Scientist: The target is the tick protein Evasin P1183: EAPKDDFEYDGGCPFVVLDNGTHVKPAGCSHLCNGAPETLDNIECYNVTEEVAKRMTPGIPYACWLGWCSKGECKRDNRTEVCYRGSEEE

The starting antibody Fv is: VH: QVQLVQSGAEVKKPGASVKVSCKASGYTFTDYAMHWVRQAPGQGLEWMGYISANSGNTKYAQNFQDRVTMTRDTSISTAYMELSRLRSDDTAVYYCARFPGTSRYSFFLYWGQGTTVTVSS VL: DIVMSQSPSSLSASVGDRVTITCKSSQSLRHKRYGYDLLAWYQQKPGKSPKLLIYWASNRASGVPDRFSGSGSGTDFTLTISSLQPEDFATYYCQQNYSPPTFGQGTKLEIK

This is the structural model for those sequences.
């Protein structure tokens, strides 16, 4: 089991992001990267799991719940907006 | 509320060492790396390196590799940066800074207030 | 190391003006898989710590007024202040985090 803060520039996994037309925000606030947890805190997020976000169809508008990251969880608030899954073909 | 509070200003002579502290509060200290960035008077920002608060592993910028030592004391949630063999061009404000998470794909959201180190004869 | 070059080094502008500051990296900062760029913008006032304005090239940090916007991708990035206010006089830095961090040399903005 990897240490929580074993930070390295030669590793890490980017968070899946969704796009509202002007900004990108992470889908959720935690994931496993090579067996080690990586988290975000105190930034705006979409209340959707990374797994669900990966299944979204690029270019289709979705109603996306907003929230703020707290201890690796996207804590939903009362806001929603339209967001899109971007293309990953590169 | 995340806070990073640094030790006070230092005046040193060339050839000496300085050790700056950064006390963290408002979060679990061992969950996050602590970065150090300095700024010479009238100059831009220069990243010096980081320390993992949990493991103590470090990575230093090339320019500081042979003079900097970063340590931490997890019992008091404090990170340290020590710079040895000081020269006059090490006069700068030294900052500790932290990401808003453990992902490397991030940015410096939290900063200490800075510690002025003056190196003069 | 990735070199970050800012332009201009300084500028003066009047309240209400639209101001742009550019930043160029020596290599692409774009994450190929998800298409976002590992670039941040900071504002620093004299005697103060840097304050995060923009992350991932275009996202405003919490509490940052919407007159601040970031744009660009790959190697070319722009910070725009759409209607300059007196409190915006400061030095602005870009910073890459595609590799170990490096910063642009800064752009000093003076208000006429």
């Amino acid at each position: 089991e990897a240490p929580k803060d074993d930070f390295e520039y030669d590793g890490g996994c980017p968070f899946v992001v969704l796009d509202n037309g002007t900004h990108v925000k992470p889908a959720g606030c935690s994931h496993l990267c090579n067996g080690a947890p990586e988290t975000l805190d105190n930034i705006e997020c979409y209340n959707v799991t990374e797994e669900v976000a990966k299944r979204m169809t690029p270019g289709i508008p979705y109603a996306c719940w907003l929230g703020w990251c707290s201890k690796g969880e996207c804590k939903r608030d009362n806001r929603t907006e339209v967001c899109y899954r971007g293309s990953e073909e590169e | 509320q995340v806070q990073l509070v640094q030790s006070g200003a230092e005046v040193k002579k060339p050839g000496a060492s300085v050790k700056v502290s950064c006390k963290a509060s408002g979060y679990t200290f061992t969950d996050y790396a602590m970065h150090w960035v300095r700024q010479a008077p009238g100059q831009g920002l220069e990243w010096m390196g980081y320390i993992s608060a949990n493991s103590g592993n470090t990575k230093y910028a090339q320019n500081f590799q042979d003079r900097v030592t970063m340590t931490r004391d997890t019992s008091i949630s404090t990170a340290y940066m020590e710079l040895s063999r000081l020269r006059s061009d090490d006069t700068a404000v030294y900052y500790c800074a932290r990401f808003p998470g453990t992902s490397r794909y991030s940015f410096f959201l939290y900063w200490g207030q800075g510690t002025t180190v003056t190196v003069s004869s | 190391d990735i070199v970050m070059s800012q332009s201009p080094s300084s500028l003066s502008a009047s309240v209400g003006d639209r101001v742009t500051i550019t930043c160029k990296s020596s290599q692409s900062l774009r994450h190929k898989r998800y298409g976002y760029d590992l670039l941040a913008w900071y504002q620093q006032k004299p005697g103060k710590s840097p304050k995060l304005l923009i992350y991932w090239a275009s996202n405003r940090a919490s509490g940052v007024p919407d007159r601040f916007s970031g744009s660009g991708s790959g190697t070319d990035f722009t910070l725009t202040i759409s209607s300059l206010q007196p409190e915006d006089f400061a030095t602005y830095y870009c910073q890459q985090n595609y590799s170990p961090p490096t910063f642009g040399q800064g752009t000093k903005l003076e208000i006429k």

Where do they meet?

Colleague: The heavy chain, HC, meets the target's acidic N-terminal loop around F7 and Y9, and the stretch from T39 to I43. The light chain, LC, covers P14 to V17 and H23 to P26. Numbering is sequential along each chain, and residues without a chain label are the target's. None of these binders was made or tested; structures and outcomes alike are predictions.

Scientist: What happens to binding with HC Y to V at position 50, F to V at 99 and G to Y at 101?

Colleague: Predicted binding probably deteriorates. HC Y101 reaches Y9 and L40, but HC V50 loses a hydrogen bond to the F7 backbone, HC V99 leaves F7, and the pose shifts. The valines may be too small to enclose that ring.

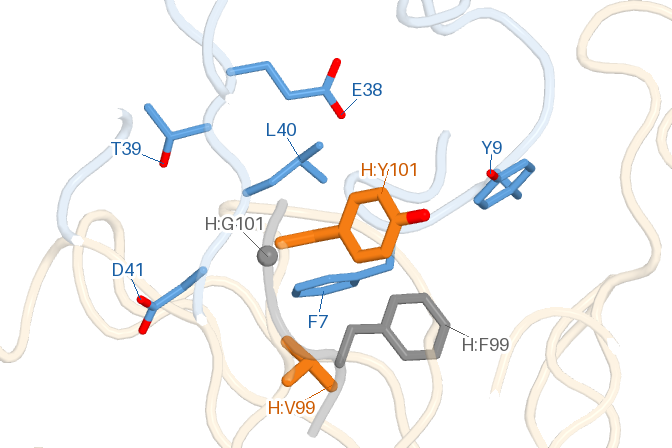
HC G to Y at 101 and F to V at 99, with old side chains gray, new ones orange, and target residues including F7, Y9 and L40 blue. These views use one predicted model apiece and draw its polar contacts as dashes; the description keeps to bonds found in a majority of the models.

Scientist: Is HC H to I at position 35 and S to K at 103, with LC N to V at 97, an upgrade?

Colleague: No, it's a large predicted downgrade. Originally HC H35 touches F7, HC S103 touches F15, and LC N97 hydrogen-bonds to Y9, which valine's side chain cannot do. The variant cannot be placed reliably, so the cause is unclear.

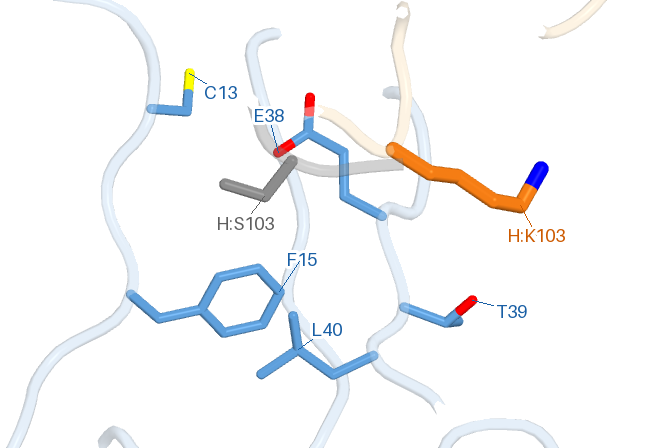
HC S to K at 103, with F15 and E38.

Scientist: Is HC N to K at position 54, with LC R to P at 30 and P to G at 100, favourable?

Colleague: It's predicted to be neutral. HC 54 largely releases D5, and LC 100 largely releases Y9, while LC 30 has no stable contact either way. A new bond from HC S55 to D5 may compensate.

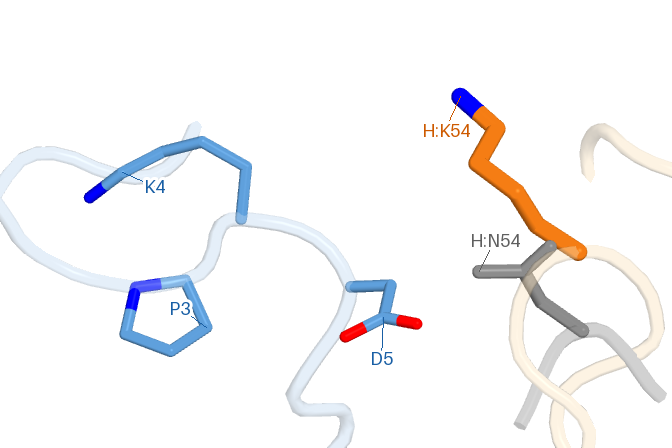
HC N to K at 54, with K4 and D5.

Scientist: Does HC S to R at position 52, with P to S at 100, make a stronger binder?

Colleague: Yes, it's predicted stronger and becomes the current lead. HC 52 trades hydrogen bonds with D5 for a salt bridge and backbone bond with D10. HC S100 still bonds to the D41 backbone but loses proline's contact with I43. Charge pairing may help, though the edits come together.

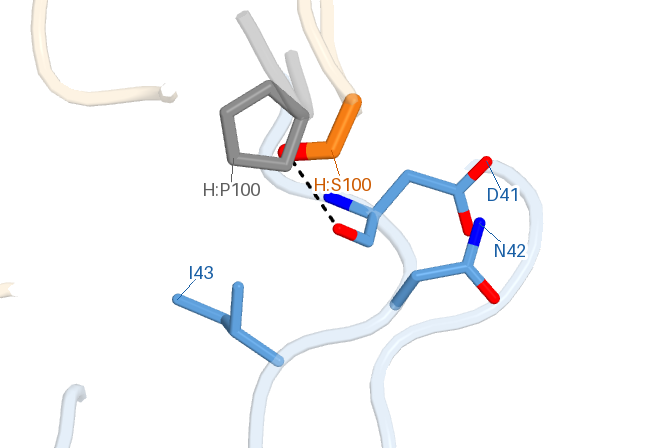
HC P to S at 100, with D41 and I43.

Scientist: What happens with HC F to R at position 99 and Y to F at 105?

Colleague: Predicted binding stays about level. HC F99 has no stable partner in the current lead, whereas arginine bonds to Y9. HC F105 keeps tyrosine's packing. HC R104 gains a salt bridge to D10 as HC R52 loses one, perhaps an even exchange.

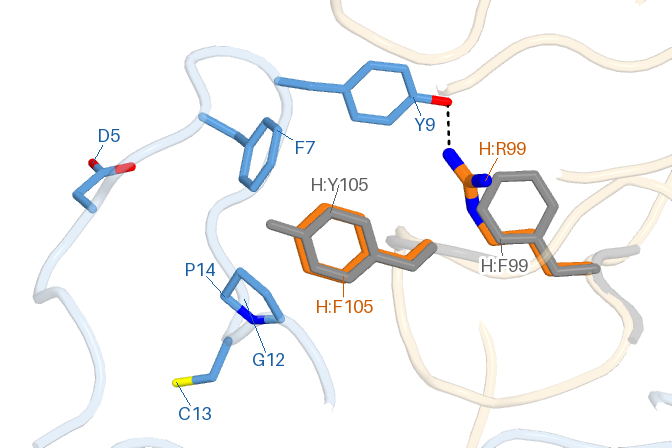
HC F to R at 99 and Y to F at 105, with F7, Y9 and P14.

Scientist: Is HC R to S at position 52, with LC R to D at 33, an upgrade?

Colleague: No, it's modelled as a sideways move. Salt bridges from HC 52 to D10 and LC 33 to E90 disappear. New hydrogen bonds from HC Y50 to D6 and HC S55 to D5 may offset that.

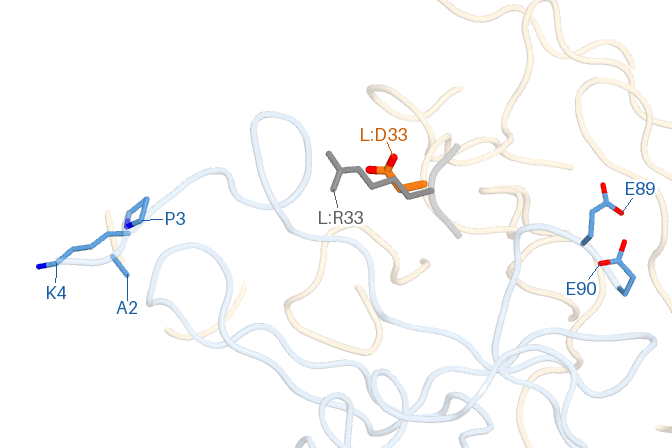
LC R to D at 33, with E89 and E90.

Scientist: Is HC R to N at position 52, F to R at 99 and Y to F at 105 favourable?

Colleague: No, it's predicted unfavourable. HC R99 takes over the D10 salt bridge from HC 52, but HC F105 leaves F7, and bonds to T39 and D41 go. Only HC N52 separates this from the earlier level variant, so losing that arginine appears costly here.

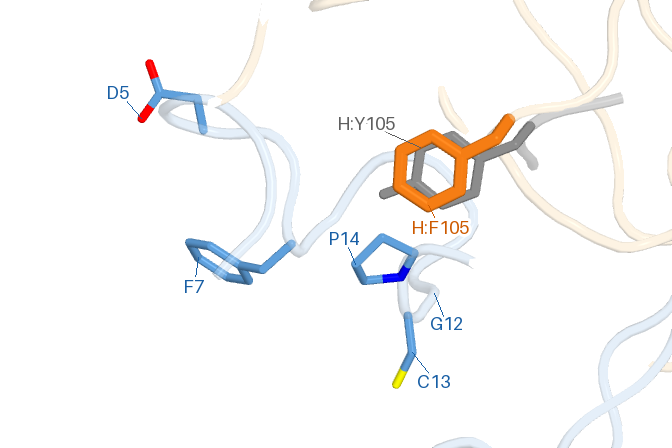
HC Y to F at 105, with F7, C13 and P14.

Scientist: Does HC R to N at position 52 and F to R at 99, with LC H to L at 31, bind more strongly?

Colleague: Yes, in the prediction, and all three enter the current lead. HC 52 releases D10, while HC R99 gains a salt bridge to E8 and a hydrogen bond to Y9. LC 31 leaves F7 but keeps P14, whose nonpolar ring plausibly suits leucine.

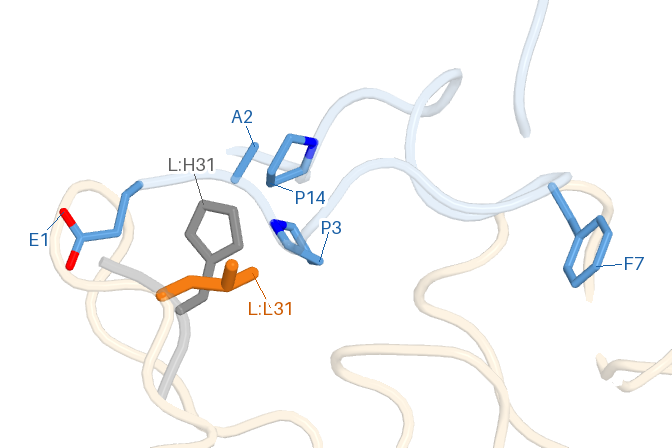
LC H to L at 31, with F7 and P14.

Scientist: What happens with HC Y to L at position 105 and LC N to S at 97?

Colleague: Binding is expected to deteriorate. HC 105 slides from G12, C13 and P14 to P14 and F15, LC 97 loses its bond to Y9, and the pose shifts. A flat ring may fit that loop better, and serine may be too short.

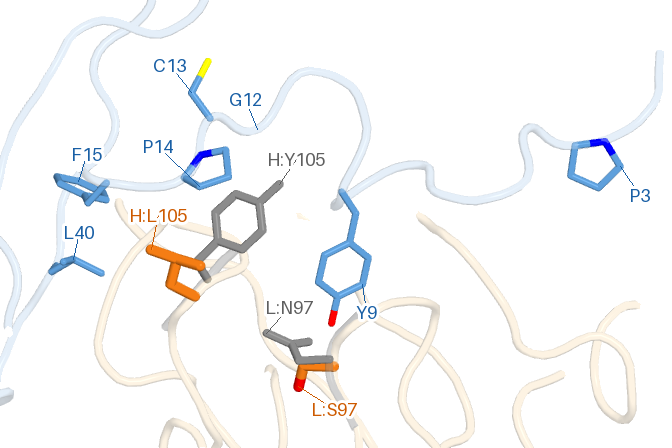
HC Y to L at 105 and LC N to S at 97, with Y9, P14 and F15.

Scientist: Is LC K to S at position 32, with Y to W at 98, an upgrade?

Colleague: No, a predicted sideways move. LC 32 stays peripheral. The larger ring at LC 98 goes from grazing E1 to covering E1 through P3, but bonds to T39 and D41 are lost elsewhere, possibly cancelling the gain.

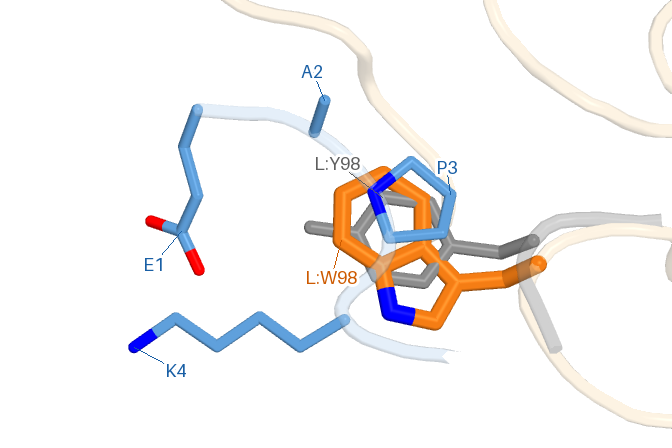
LC Y to W at 98, with E1, A2 and P3.

Scientist: Is HC N to S at position 52, with S to P at 100, favourable?

Colleague: It's computed as neutral. HC 52, previously unengaged, bonds to D5 and D6, and HC P100 holds D41 while regaining I43. HC T102 loses bonds to T39, which may balance these gains.

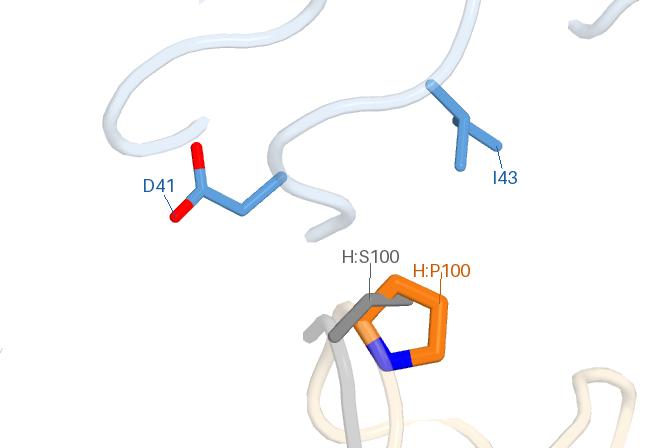
HC S to P at 100, with D41 and I43.

Scientist: Is the variant with LC L to V at position 31 a stronger binder?

Colleague: No, it's predicted to bind about as well. The pose shifts, yet valine rests against P14 as leucine does, suggesting either aliphatic side chain serves.

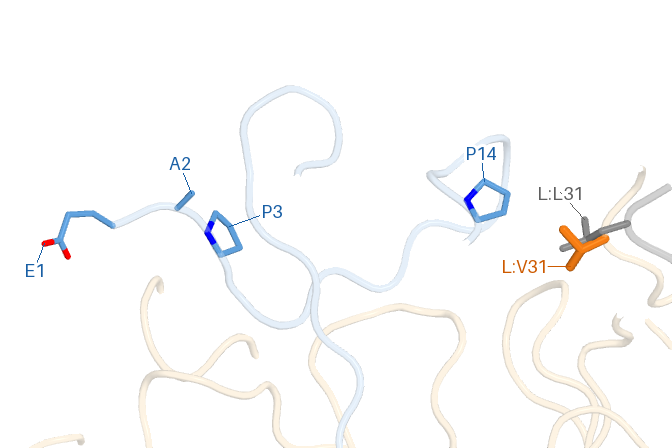
LC L to V at 31, with P14.

Scientist: What happens with LC R to S at position 33, Y to P at 34 and Y to F at 98?

Colleague: Modelled binding deteriorates. LC 33 swaps its E90 salt bridge for a bond to the S87 backbone, LC 34 leaves P14 and F15 for V17, and LC F98 picks up P3. Lost aromatic packing may matter, since an earlier variant loses that bridge and stays level.

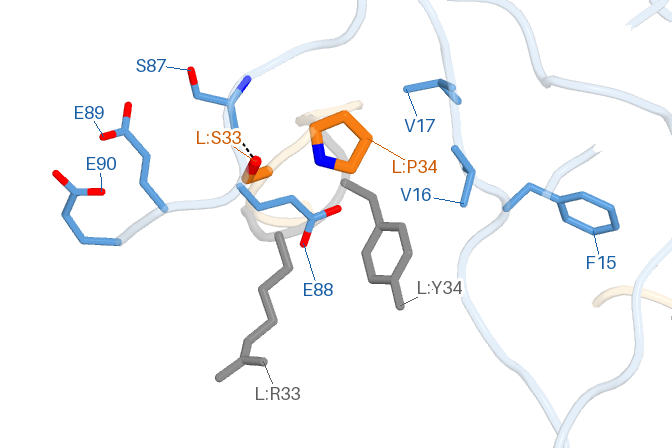
LC R to S at 33 and Y to P at 34, with F15, V17 and E90.

Scientist: Is HC Y to F at position 105 an upgrade by itself?

Colleague: Yes, a slight predicted upgrade, and it joins the current lead. Both rings lie against G12, C13 and P14, so contacts don't explain the gain. This design differs from the unfavourable variant with HC N52, R99 and F105 only by LC L31, which supports that leucine's value.

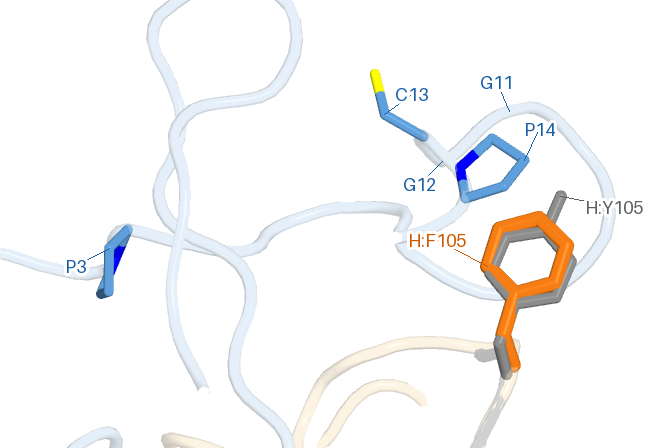
HC Y to F at 105, with G12, C13 and P14.

Scientist: Is LC P to V at position 100 favourable?

Colleague: Neither favourable nor harmful, by prediction. Valine gives up most of proline's contact with Y9, while HC Y50 gains bonds to the D5 and D6 backbone, perhaps compensating.

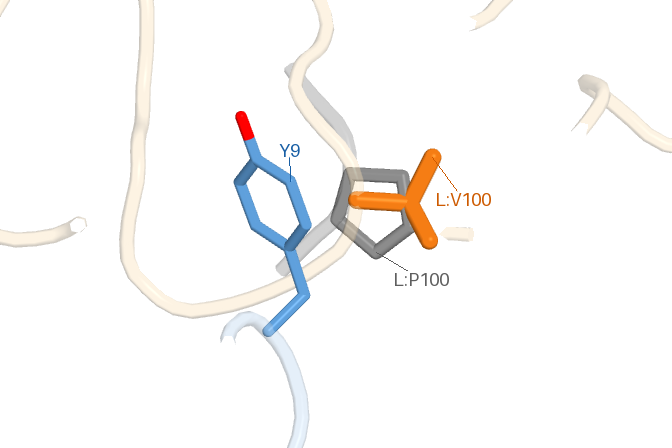
LC P to V at 100, with Y9.

Scientist: Does HC L to T at position 109 make a stronger binder?

Colleague: No, expected binding is similar. Leucine sits against N42, which the smaller threonine only brushes. That packing may be dispensable, or offset by new bonds from HC N52 to D5 and D6.

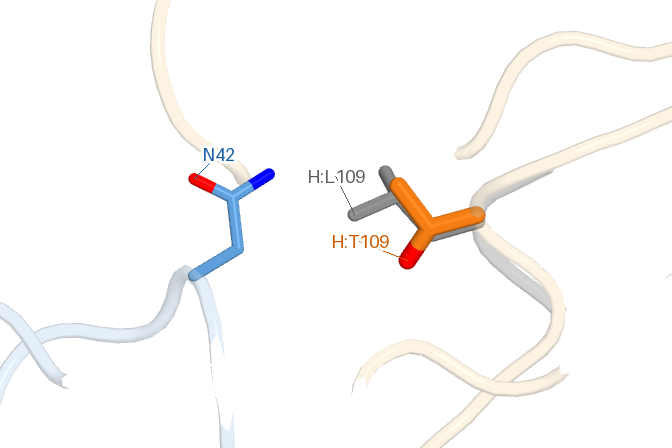
HC L to T at 109, with N42.

Scientist: What happens with HC N to S at position 52 and LC A to V at 61?

Colleague: Predicted binding stays level. HC 52 moves its bonding from the D5 backbone to the D5 and D6 side chains, and LC 61 skims N42 instead of W68. Lost bonds to D41 and H23 may cancel any benefit.

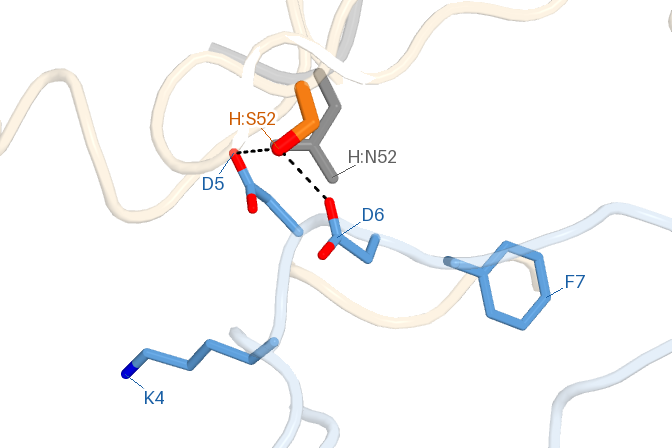
HC N to S at 52, with D5 and D6.

Scientist: Which design is best overall?

Colleague: The current lead, carrying HC N52, R99, S100 and F105 with LC L31. It has a confidently modelled interface and is predicted to bind far better than the start: VH: QVQLVQSGAEVKKPGASVKVSCKASGYTFTDYAMHWVRQAPGQGLEWMGYINANSGNTKYAQNFQDRVTMTRDTSISTAYMELSRLRSDDTAVYYCARRSGTSRFSFFLYWGQGTTVTVSS VL: DIVMSQSPSSLSASVGDRVTITCKSSQSLRLKRYGYDLLAWYQQKPGKSPKLLIYWASNRASGVPDRFSGSGSGTDFTLTISSLQPEDFATYYCQQNYSPPTFGQGTKLEIK

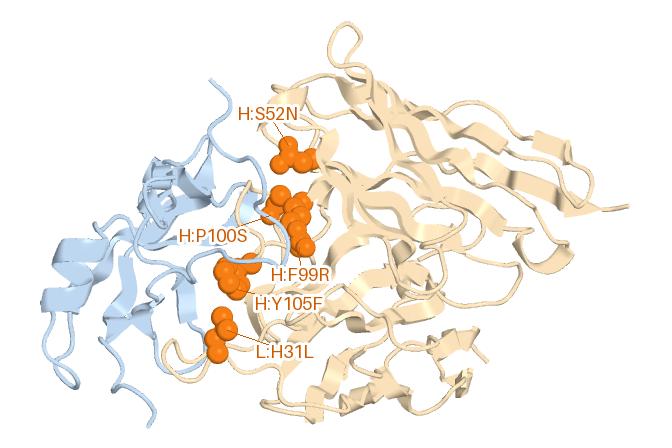
The final complex, with the target pale blue, the binder pale orange and side chains that differ from the start as orange spheres.

Scientist: What does this target want from a binder?

Colleague: The predictions favour nonpolar cover around P14: an aliphatic residue at LC 31, a ring at HC 105, with phenylalanine slightly preferred, and probably tyrosine at LC 34. Around E8 and Y9, the favoured design uses polar partners, HC H35, HC R99 and LC N97, although none is varied alone. HC 100 to 103 bonds to the T39 and D41 backbone, and LC Y36, S58 and N59 to that of F15, H23 and V24.

HC 52 accepts several polar residues depending on context, LC 100 and HC 109 tolerate change, and extra packing at the target's N-terminal tip brings no evident gain. The predictions argue against combinations that strip aromatic rings from beside F7 or P14, or remove the hydrogen bond from LC 97 to Y9.